The target was a histidine phosphatase family protein from Candidatus Uhrbacteria, possibly a single domain of it: MSKRTVYLVLVRHTQTDHNAEHRYSGAREDVPLNETGLEQARGLANTLGLLRLSFEPVWCSDLIRTQQVGRIIAGLVDRRLVLDPRLREVDIGQMGGLIKNEALARFPEPHFRTSSSDFDFTSIGGESRTQVVARLQACFDQILETYGAPDDENAVFVIVISHGTALRIMLEELGINPPVLHEQGGFQTICYSKEVDND

The starting binder was a nanobody of 121 residues: QVQLQESGGGLVQPGGSLRLSCAASGRISDDYFASWFRQAPGKEREFVATAFVKFNRIFYADSVQGRFTVSRDNAKNTVYLQMNSLKPEDTAVYYCAIINLNAPLSDLAYWGQGTQVTVSS

The two are predicted to dock like this:
């Protein structure tokens, strides 16, 4: 058994028209960034490029809004882009694509709120909180297994591009205080560690 | 809201040493990179060193590795660049920056005004 550590630079995608319209996207509405979102993505990439860190490949949700951010960042930091559907936003089922007020009126039950600690969209074709955590944890564990170092001081940085609710839920599961990721295009860096088998 | 003030620049002979300081005022978290850049006349700004403060991870440009050292004083909210074995090609304006990865897009990077370092006989 040995400890493995990686620093995850968690990036929430930048603005889409759905964000500007207060409309849910979820995992089913594959909307692109708007012009503001593209400008924001270039700003994020420029900031990361200033650091001149030896980033490993950029890991990214396969939804177009995250891929657009990912291609801009990966291009500027001169790294490969790895697409992984486990990094997608929460699938909110039939609520996807609705204006938020309409969605709340049609689906008034508290478990149809991602702010609920035990949300569950499975009855309307989506995901439960447990399912989202499971897939994000599996993805983070694979990143750790692939790039992890035996101690914190030698750990590398992996940029992970995902979505607001998915990242918030995973941070909560890791016991991390409310993040700054409430805004589109925010960063948060975490130290991800687990004991792993010596193989 | 973060303001940076560099100091410690000056004129020094080849082989000499200088210590630059970057004092931060305002509220900053531990989740930031404290970075040094430099710009010689007619050249683009280049990376010198960065420290990930929360985990004390420090990275240097190849051109300064082994000669420059980054350190910090948490009580004074200050980051230092110790420059030893200085060469004429180290002549530049040196800038510090705070690059905050846990901030809104508008607050990602703060820059100092720069301090001149001149290495000549």
């Amino acid at each position: 058994m040995s400890k493995r550590t990686v620093y995850l630079v968690l990036v929430r995608h930048t603005q889409t028209d759905h964000n500007a319209e207060h409309r849910y996207s979820g995992a089913r509405e594959d909307v692109p960034l708007n012009e503001t979102g593209l400008e924001q993505a270039r700003g994020l990439a420029n900031t990361l490029g200033l650091l001149r860190l030896s980033f490993e490949p950029v890991w990214c949700s396969d939804l177009i809004r995250t891929q657009q951010v990912g291609r801009i960042i990966a291009g500027l930091v001169d790294r490969r882009l790895v697409l992984d559907p486990r990094l997608r936003e929460v699938d909110i089922g039939q609520m996807g694509g609705l204006i938020k007020n309409e969605a709340l009126a049609r689906f008034p039950e508290p478990h149809f709120r991602t702010s609920s600690s035990d949300f569950d969209f499975t009855s309307i074709g989506g995901e439960s909180r447990t399912q989202v955590v499971a897939r994000l944890q599996a993805c983070f564990d694979q990143i750790l297994e692939t790039y992890g170092a035996p101690d914190d001081e030698n750990a590398v940085f992996v940029i992970v591009i995902s979505h607001g609710t998915a990242l918030r839920i995973m941070l909560e599961e890791l016991g991390i205080n409310p993040p700054v990721l409430h805004e589109q295009g925010g960063f948060q860096t975490i130290c991800y560690s687990k004991e792993v088998d010596n193989d | 809201q973060v303001q940076l003030q560099e100091s410690g620049g000056g004129l020094v002979q080849p082989g000499g040493s200088l210590r630059l300081s970057c004092a931060a005022s305002g509220r900053i978290s531990d989740d930031y990179f404290a970075s040094w850049f430099r710009q010689a006349p007619g050249k683009e700004r280049e990376f010198v060193a960065t420290a990930f403060v929360k985990f004390n991870r420090i990275f240097y440009a190849d051109s300064v590795q082994g000669r420059f050292t980054v350190s910090r004083d948490n009580a004074k909210n200050t980051v230092y660049l110790q420059m030893n074995s200085l060469k004429p090609e180290d002549t530049a304006v040196y800038y510090c920056a705070i690059i905050n990865l846990n901030a809104p897009l508008s607050d990602l990077a703060y820059w100092g005004q720069g301090t001149q370092v001149t290495v000549s006989s």

The site combined a helical face, including the target's Leu44, Thr47, Leu50 and Leu51, with strands bearing Tyr7, Phe157 and Phe187 and nearby loops. The nanobody met it with all three CDRs and part of its framework. Numbering is sequential along each chain rather than by an antibody scheme. All structures were modelled, and every binding outcome is a prediction, not a measurement.

## Variant 1: N102Q

Following N102Q, predicted binding was essentially unaltered. In CDR3, Asn102 had rested against the target's Val180 and Gln188, whereas the longer glutamine kept only Val180. The side-chain contact with Gln188 therefore seemed dispensable, and the starting design was retained.

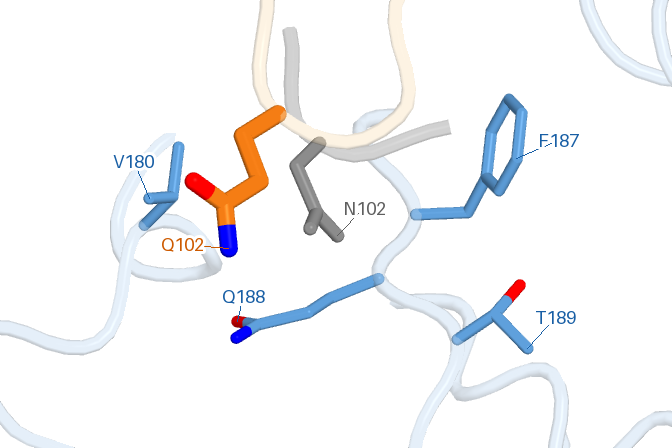
N102Q near the target's Val180 and Gln188, with the old side chain gray, the new one orange and target residues blue. The close-ups each come from a single predicted structure, whose polar contacts are dashed; only those that persist from model to model count as bonds in the text.

## Variant 2: F33R/R57T/L105I

For predicted binding, F33R/R57T/L105I was severely detrimental and was discarded. In CDR1, Phe33 had lain against the target's Leu51, Leu53 and Phe157. Arg57 in CDR2 had hydrogen-bonded to the target's Glu153 backbone, and Leu105 in CDR3 had met its Gln40 and Gly185. The variant could not be placed reliably. Putting a charge into the greasy patch at position 33 was a plausible cause, but no mutation was isolated.

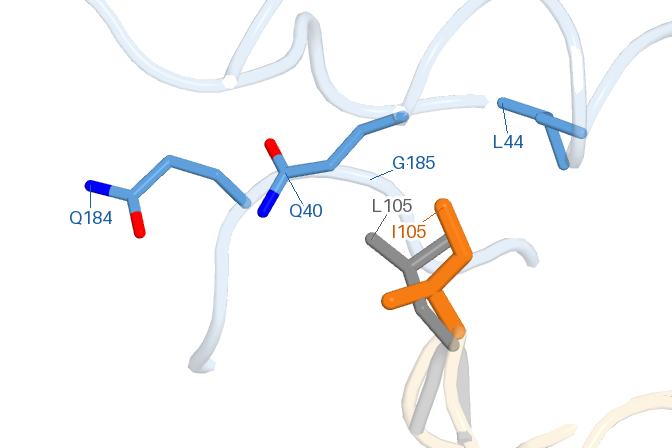
L105I near the target's Gln40, Leu44 and Gly185.

## Variant 3: F55R/N102S

F55R/N102S appeared to improve modelled binding and became the best design so far. In CDR2, Arg55 kept the phenylalanine's contact with the target's Tyr7 but lost Cys191. Ser102 traded the asparagine's packing for a hydrogen bond to the target's Thr189 backbone. The binder's Leu101 also bonded to Thr189, backbone to backbone, and gained the target's Leu48 and Leu51. A smaller residue may have let CDR3 settle against the strand, although either mutation could have contributed.

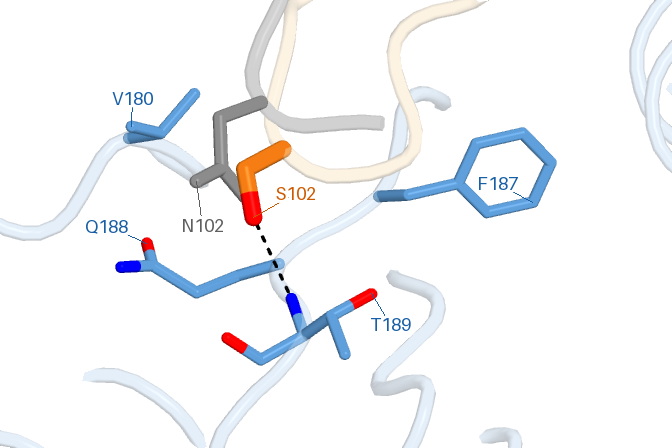
N102S beside the target's Val180, Gln188 and Thr189.

## Variant 4: L108T

When L108T was introduced into the best design so far, predicted binding was weakened, so Leu108 stayed. Threonine preserved this CDR3 position's contacts with the target's Thr47 and Phe187 and added a hydrogen bond to Thr47. However, the binder's Leu101 lost its packing against the target's Leu48, Leu51 and Phe187. In this background, that loss apparently outweighed the new bond.

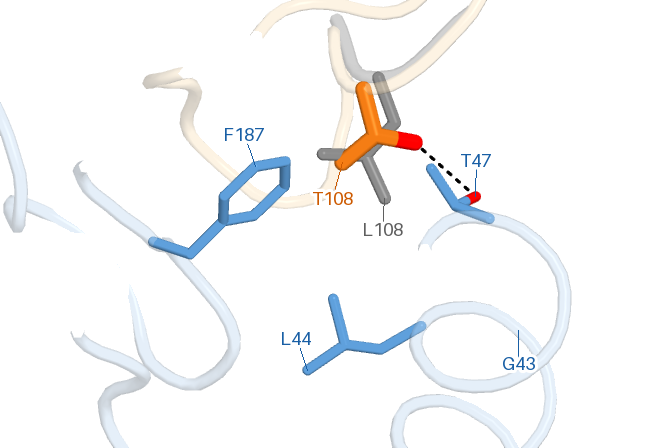
L108T beside the target's Thr47 and Phe187.

## Variant 5: F52W/A109V

Following F52W/A109V, predicted binding was enhanced, and both mutations were carried forward. Trp52 in CDR2 met the same target aromatics as the phenylalanine, Tyr7 and Phe157, with a broader ring. In CDR3, Ala109 had made no consistent contact, while valine just grazed the target's Thr47 and Leu50. Either could have helped by burying more nonpolar surface.

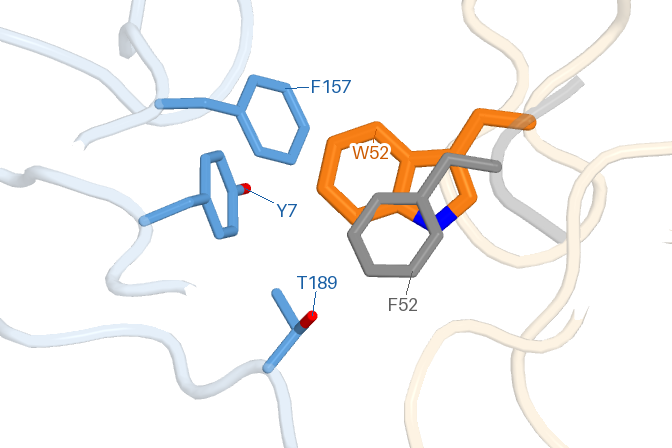
F52W among the target's Tyr7, Phe157 and Thr189.

## Variant 6: R57K

In terms of predicted binding, R57K was detrimental and was dropped. Arg57 had only brushed the target's Tyr7, Asp152, Glu153 and Ala155. Lysine lay against Glu153 and hydrogen-bonded to the backbone at Asp152 and Glu153. These added contacts did not explain the decline.

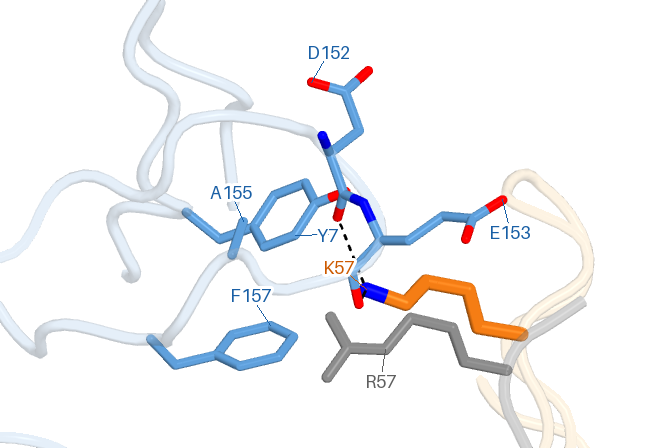
R57K near the target's Asp152, Glu153 and Ala155.

## Variant 7: L101T/A103F

L101T/A103F appeared to impair modelled binding severely and was rejected. Leu101 had nestled against the target's Leu51 and bonded through its backbone to Thr189, while the binder's Ala103 had paired with the target's Phe187 backbone. No dependable binding mode emerged for the variant. Threonine may have removed a hydrophobic anchor, or phenylalanine may have crowded the strand pairing.

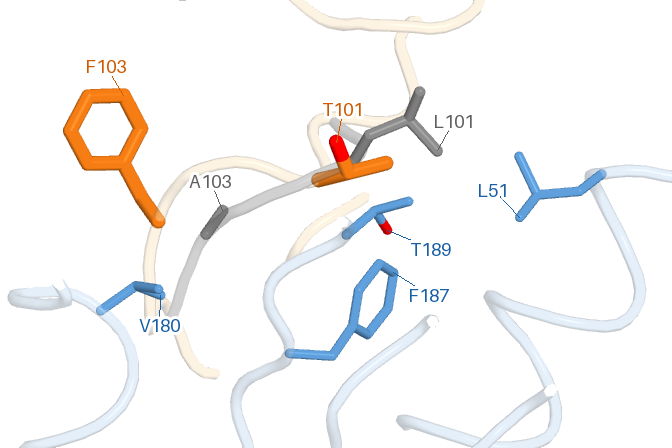
L101T/A103F laid onto the earlier design's pose, near the target's Leu51, Phe187 and Thr189.

## Variant 8: F33H

With F33H in the best design so far, predicted binding was essentially unchanged, and Phe33 was kept. Histidine covered the target's Leu51 and Leu53 as phenylalanine had, although the binder's Leu105 lost contact with the target's Leu44. A flat ring seemed sufficient here, even a more polar one.

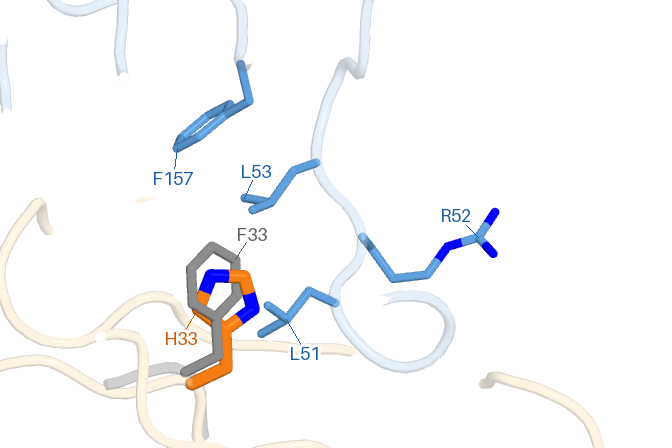
F33H against the target's Leu51 and Leu53.

## Variant 9: P104I/L105P

Following P104I/L105P, predicted binding was reduced, and neither mutation was kept. In CDR3, Ile104 pressed against the target's Glu183, which proline had only skimmed. Pro105 retained the target's Gly185 but lost the leucine's contacts with Gln40 and Leu44. The shorter reach toward the helix, or a loop reshaped by moving the proline, could have accounted for the loss.

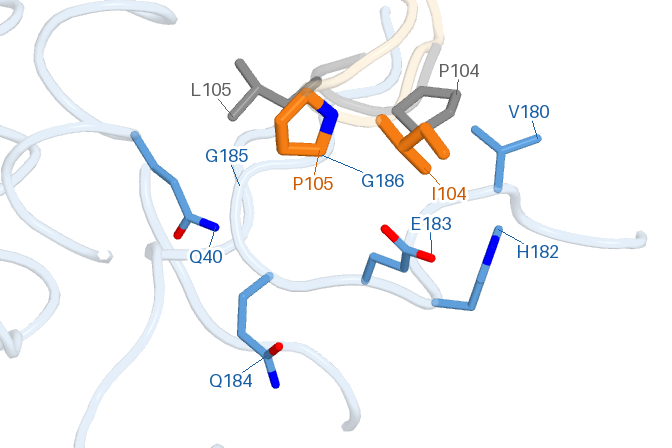
P104I/L105P near the target's Gln40, Glu183 and Gly185.

## Variant 10: N100E/S102T

As far as predicted binding went, N100E/S102T was strongly detrimental and was set aside. In CDR3, Asn100 had lightly touched the target's Phe187, and Ser102 had met its Gln188 and bonded to the Thr189 backbone. The variant's position on the target was uncertain. A new charge or an extra methyl group may have disturbed this closely fitted segment.

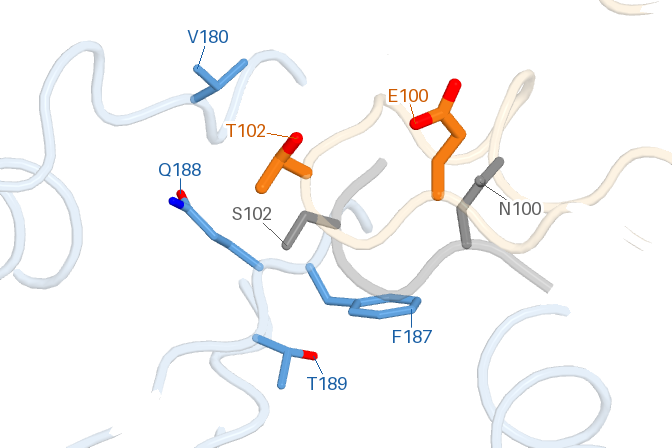
N100E/S102T near the target's Phe187, Gln188 and Thr189.

## Variant 11: A103G

A103G appeared to impair modelled binding, so alanine remained. Glycine kept the backbone bond to the target's Phe187, and the binder's Leu108 gained the target's Leu44. However, the binder's Ile99 and Leu101 lost the target's Leu50 and Leu51, respectively. Glycine's flexibility may have loosened the loop that positioned these side chains.

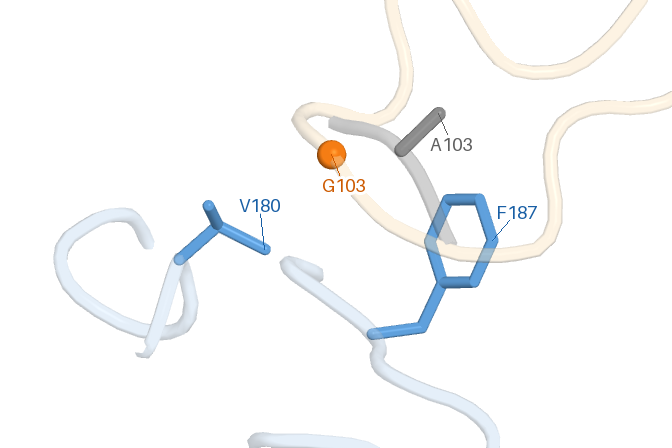
A103G near the target's Val180 and Phe187.

## Variant 12: I58T/S102N

When I58T/S102N was introduced, predicted binding was weakened, and the pair was dropped. Position 58 in CDR2 made no lasting target contact with either residue. Asn102 reproduced serine's contacts with the target's Gln188 and Thr189, while the binder's Leu105 lost the target's Gly185. The contacts explained little, although the result was consistent with the earlier gain when serine was introduced.

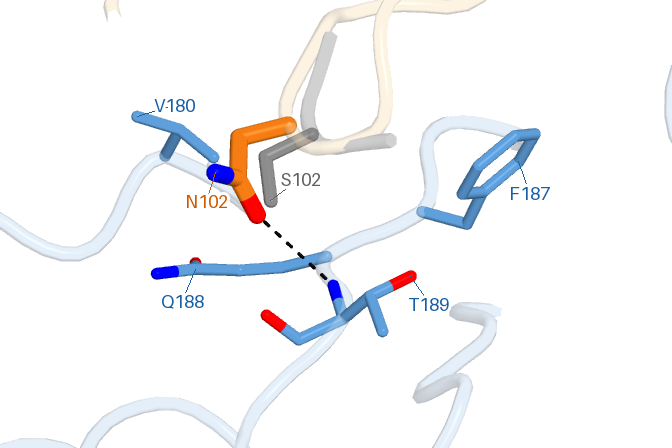
S102N beside the target's Gln188 and Thr189.

## Variant 13: F59I

Following F59I, predicted binding was enhanced, giving a new best design so far. Both side chains at this CDR2 position rested on the target's Leu53, and the binder's Leu105 lost the target's Gly185. An aromatic ring was evidently unnecessary, but the contacts did not reveal why isoleucine fared better.

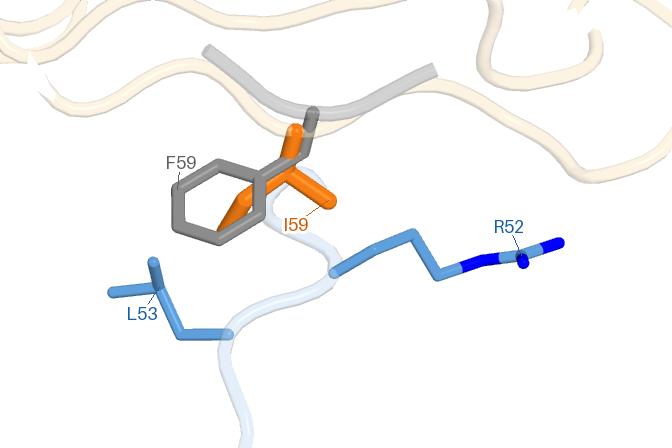
F59I near the target's Arg52 and Leu53.

## Variant 14: R57P

For predicted binding, R57P was neutral and was not adopted. Arg57 had contacted the target's Glu153 and bonded to its Ala155 backbone, whereas proline made only glancing contacts with Leu53, Asn154, Ala155 and Phe157. Its neighbors may have compensated. The binder's Trp52 exchanged the target's Thr189 for Ala155, and Arg55 gained a hydrogen bond to the target's Tyr7 and a contact with Asp151.

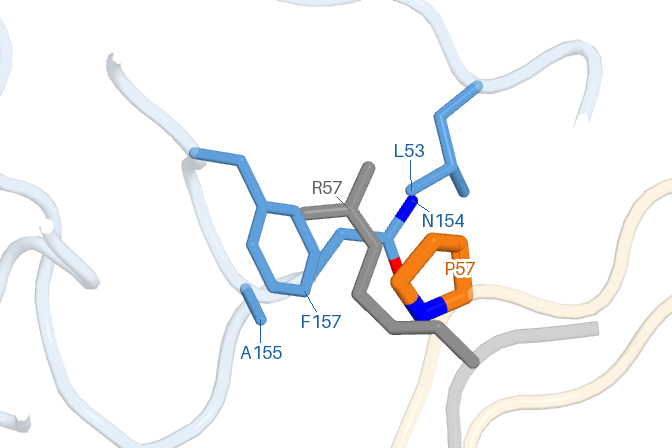
R57P near the target's Asn154, Ala155 and Phe157, with the old binder laid onto the new pose.

## Variant 15: R57P/D107E/L108T

R57P/D107E/L108T appeared to improve modelled binding and was adopted. Pro57 settled against the target's Asn154, with the binder's Trp52 again shifting from Thr189 to Ala155 and Arg55 bonding to Tyr7. Thr108 hydrogen-bonded to the target's Thr47 and kept Phe187, while position 107 in CDR3 formed no stable contact before or after. The binder's Thr50 gained a bond to the target's Leu51 backbone, and Ile59 lost the target's Leu53.

Alone, R57P had been neutral and L108T detrimental, the latter in an earlier background. The gain could thus have come from the combination, the changed background or D107E, which was never tried separately.

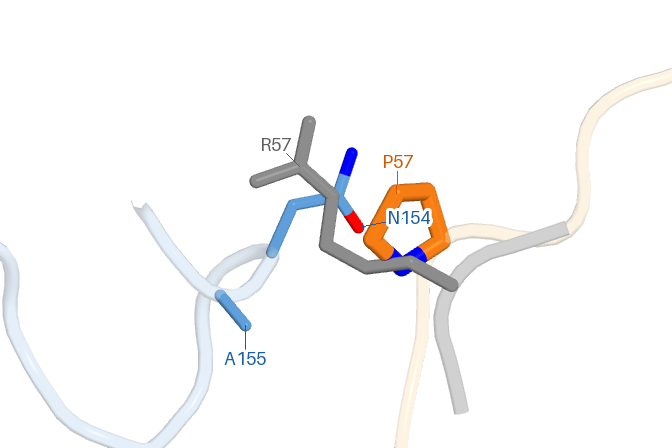
R57P near the target's Asn154 and Ala155, with the old binder laid onto the new pose.

## The final design and its interface

The best design overall carried F52W/F55R/R57P/F59I/N102S/D107E/L108T/A109V and was predicted to bind far better than the start, through a confidently modelled interface: QVQLQESGGGLVQPGGSLRLSCAASGRISDDYFASWFRQAPGKEREFVATAWVKRNPIIYADSVQGRFTVSRDNAKNTVYLQMNSLKPEDTAVYYCAIINLSAPLSETVYWGQGTQVTVSS

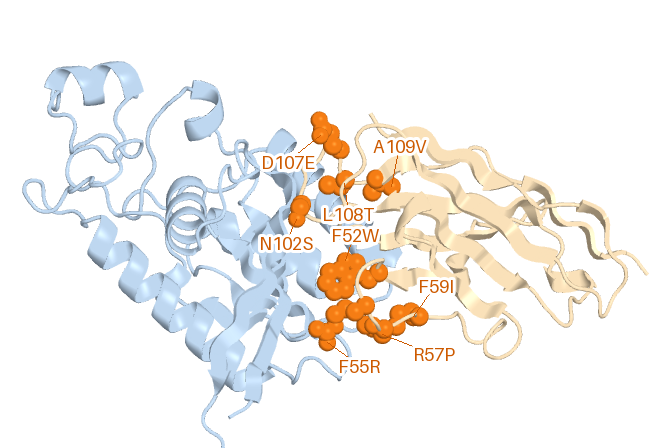
The final complex, with the target pale blue, the binder pale orange and side chains that differ from the start as orange spheres.

The predictions favored nonpolar cover for the target's Leu48, Leu50, Leu51 and Leu53, supplied by the binder's Phe33, Ile99, Leu101 and Val109 and by framework residues Phe37 and Trp111. They also favored pairing CDR3 with the target's strand from Phe187 to Thr189, using leucine at 101 and small residues, serine and alanine, at 102 and 103. Leu105 reached the target's Gln40 and Leu44, while the polar Thr108 was favored only in combination.

In CDR2, the preferred design placed a large aromatic at 52 against the target's Tyr7 and Phe157, and an arginine at 55 that formed a salt bridge with its Asp151. Position 57 tolerated proline, and 59 favored isoleucine over phenylalanine.

The predictions argued against glycine at 103 and lysine at 57. Less certainly, since these came in combinations, they disfavored charges at 33 or 100, threonine at 101, bulk at 103 and proline at 105. Above all, they discouraged changes that pulled Leu101 away from the target's hydrophobic patch, even when a hydrogen bond was gained.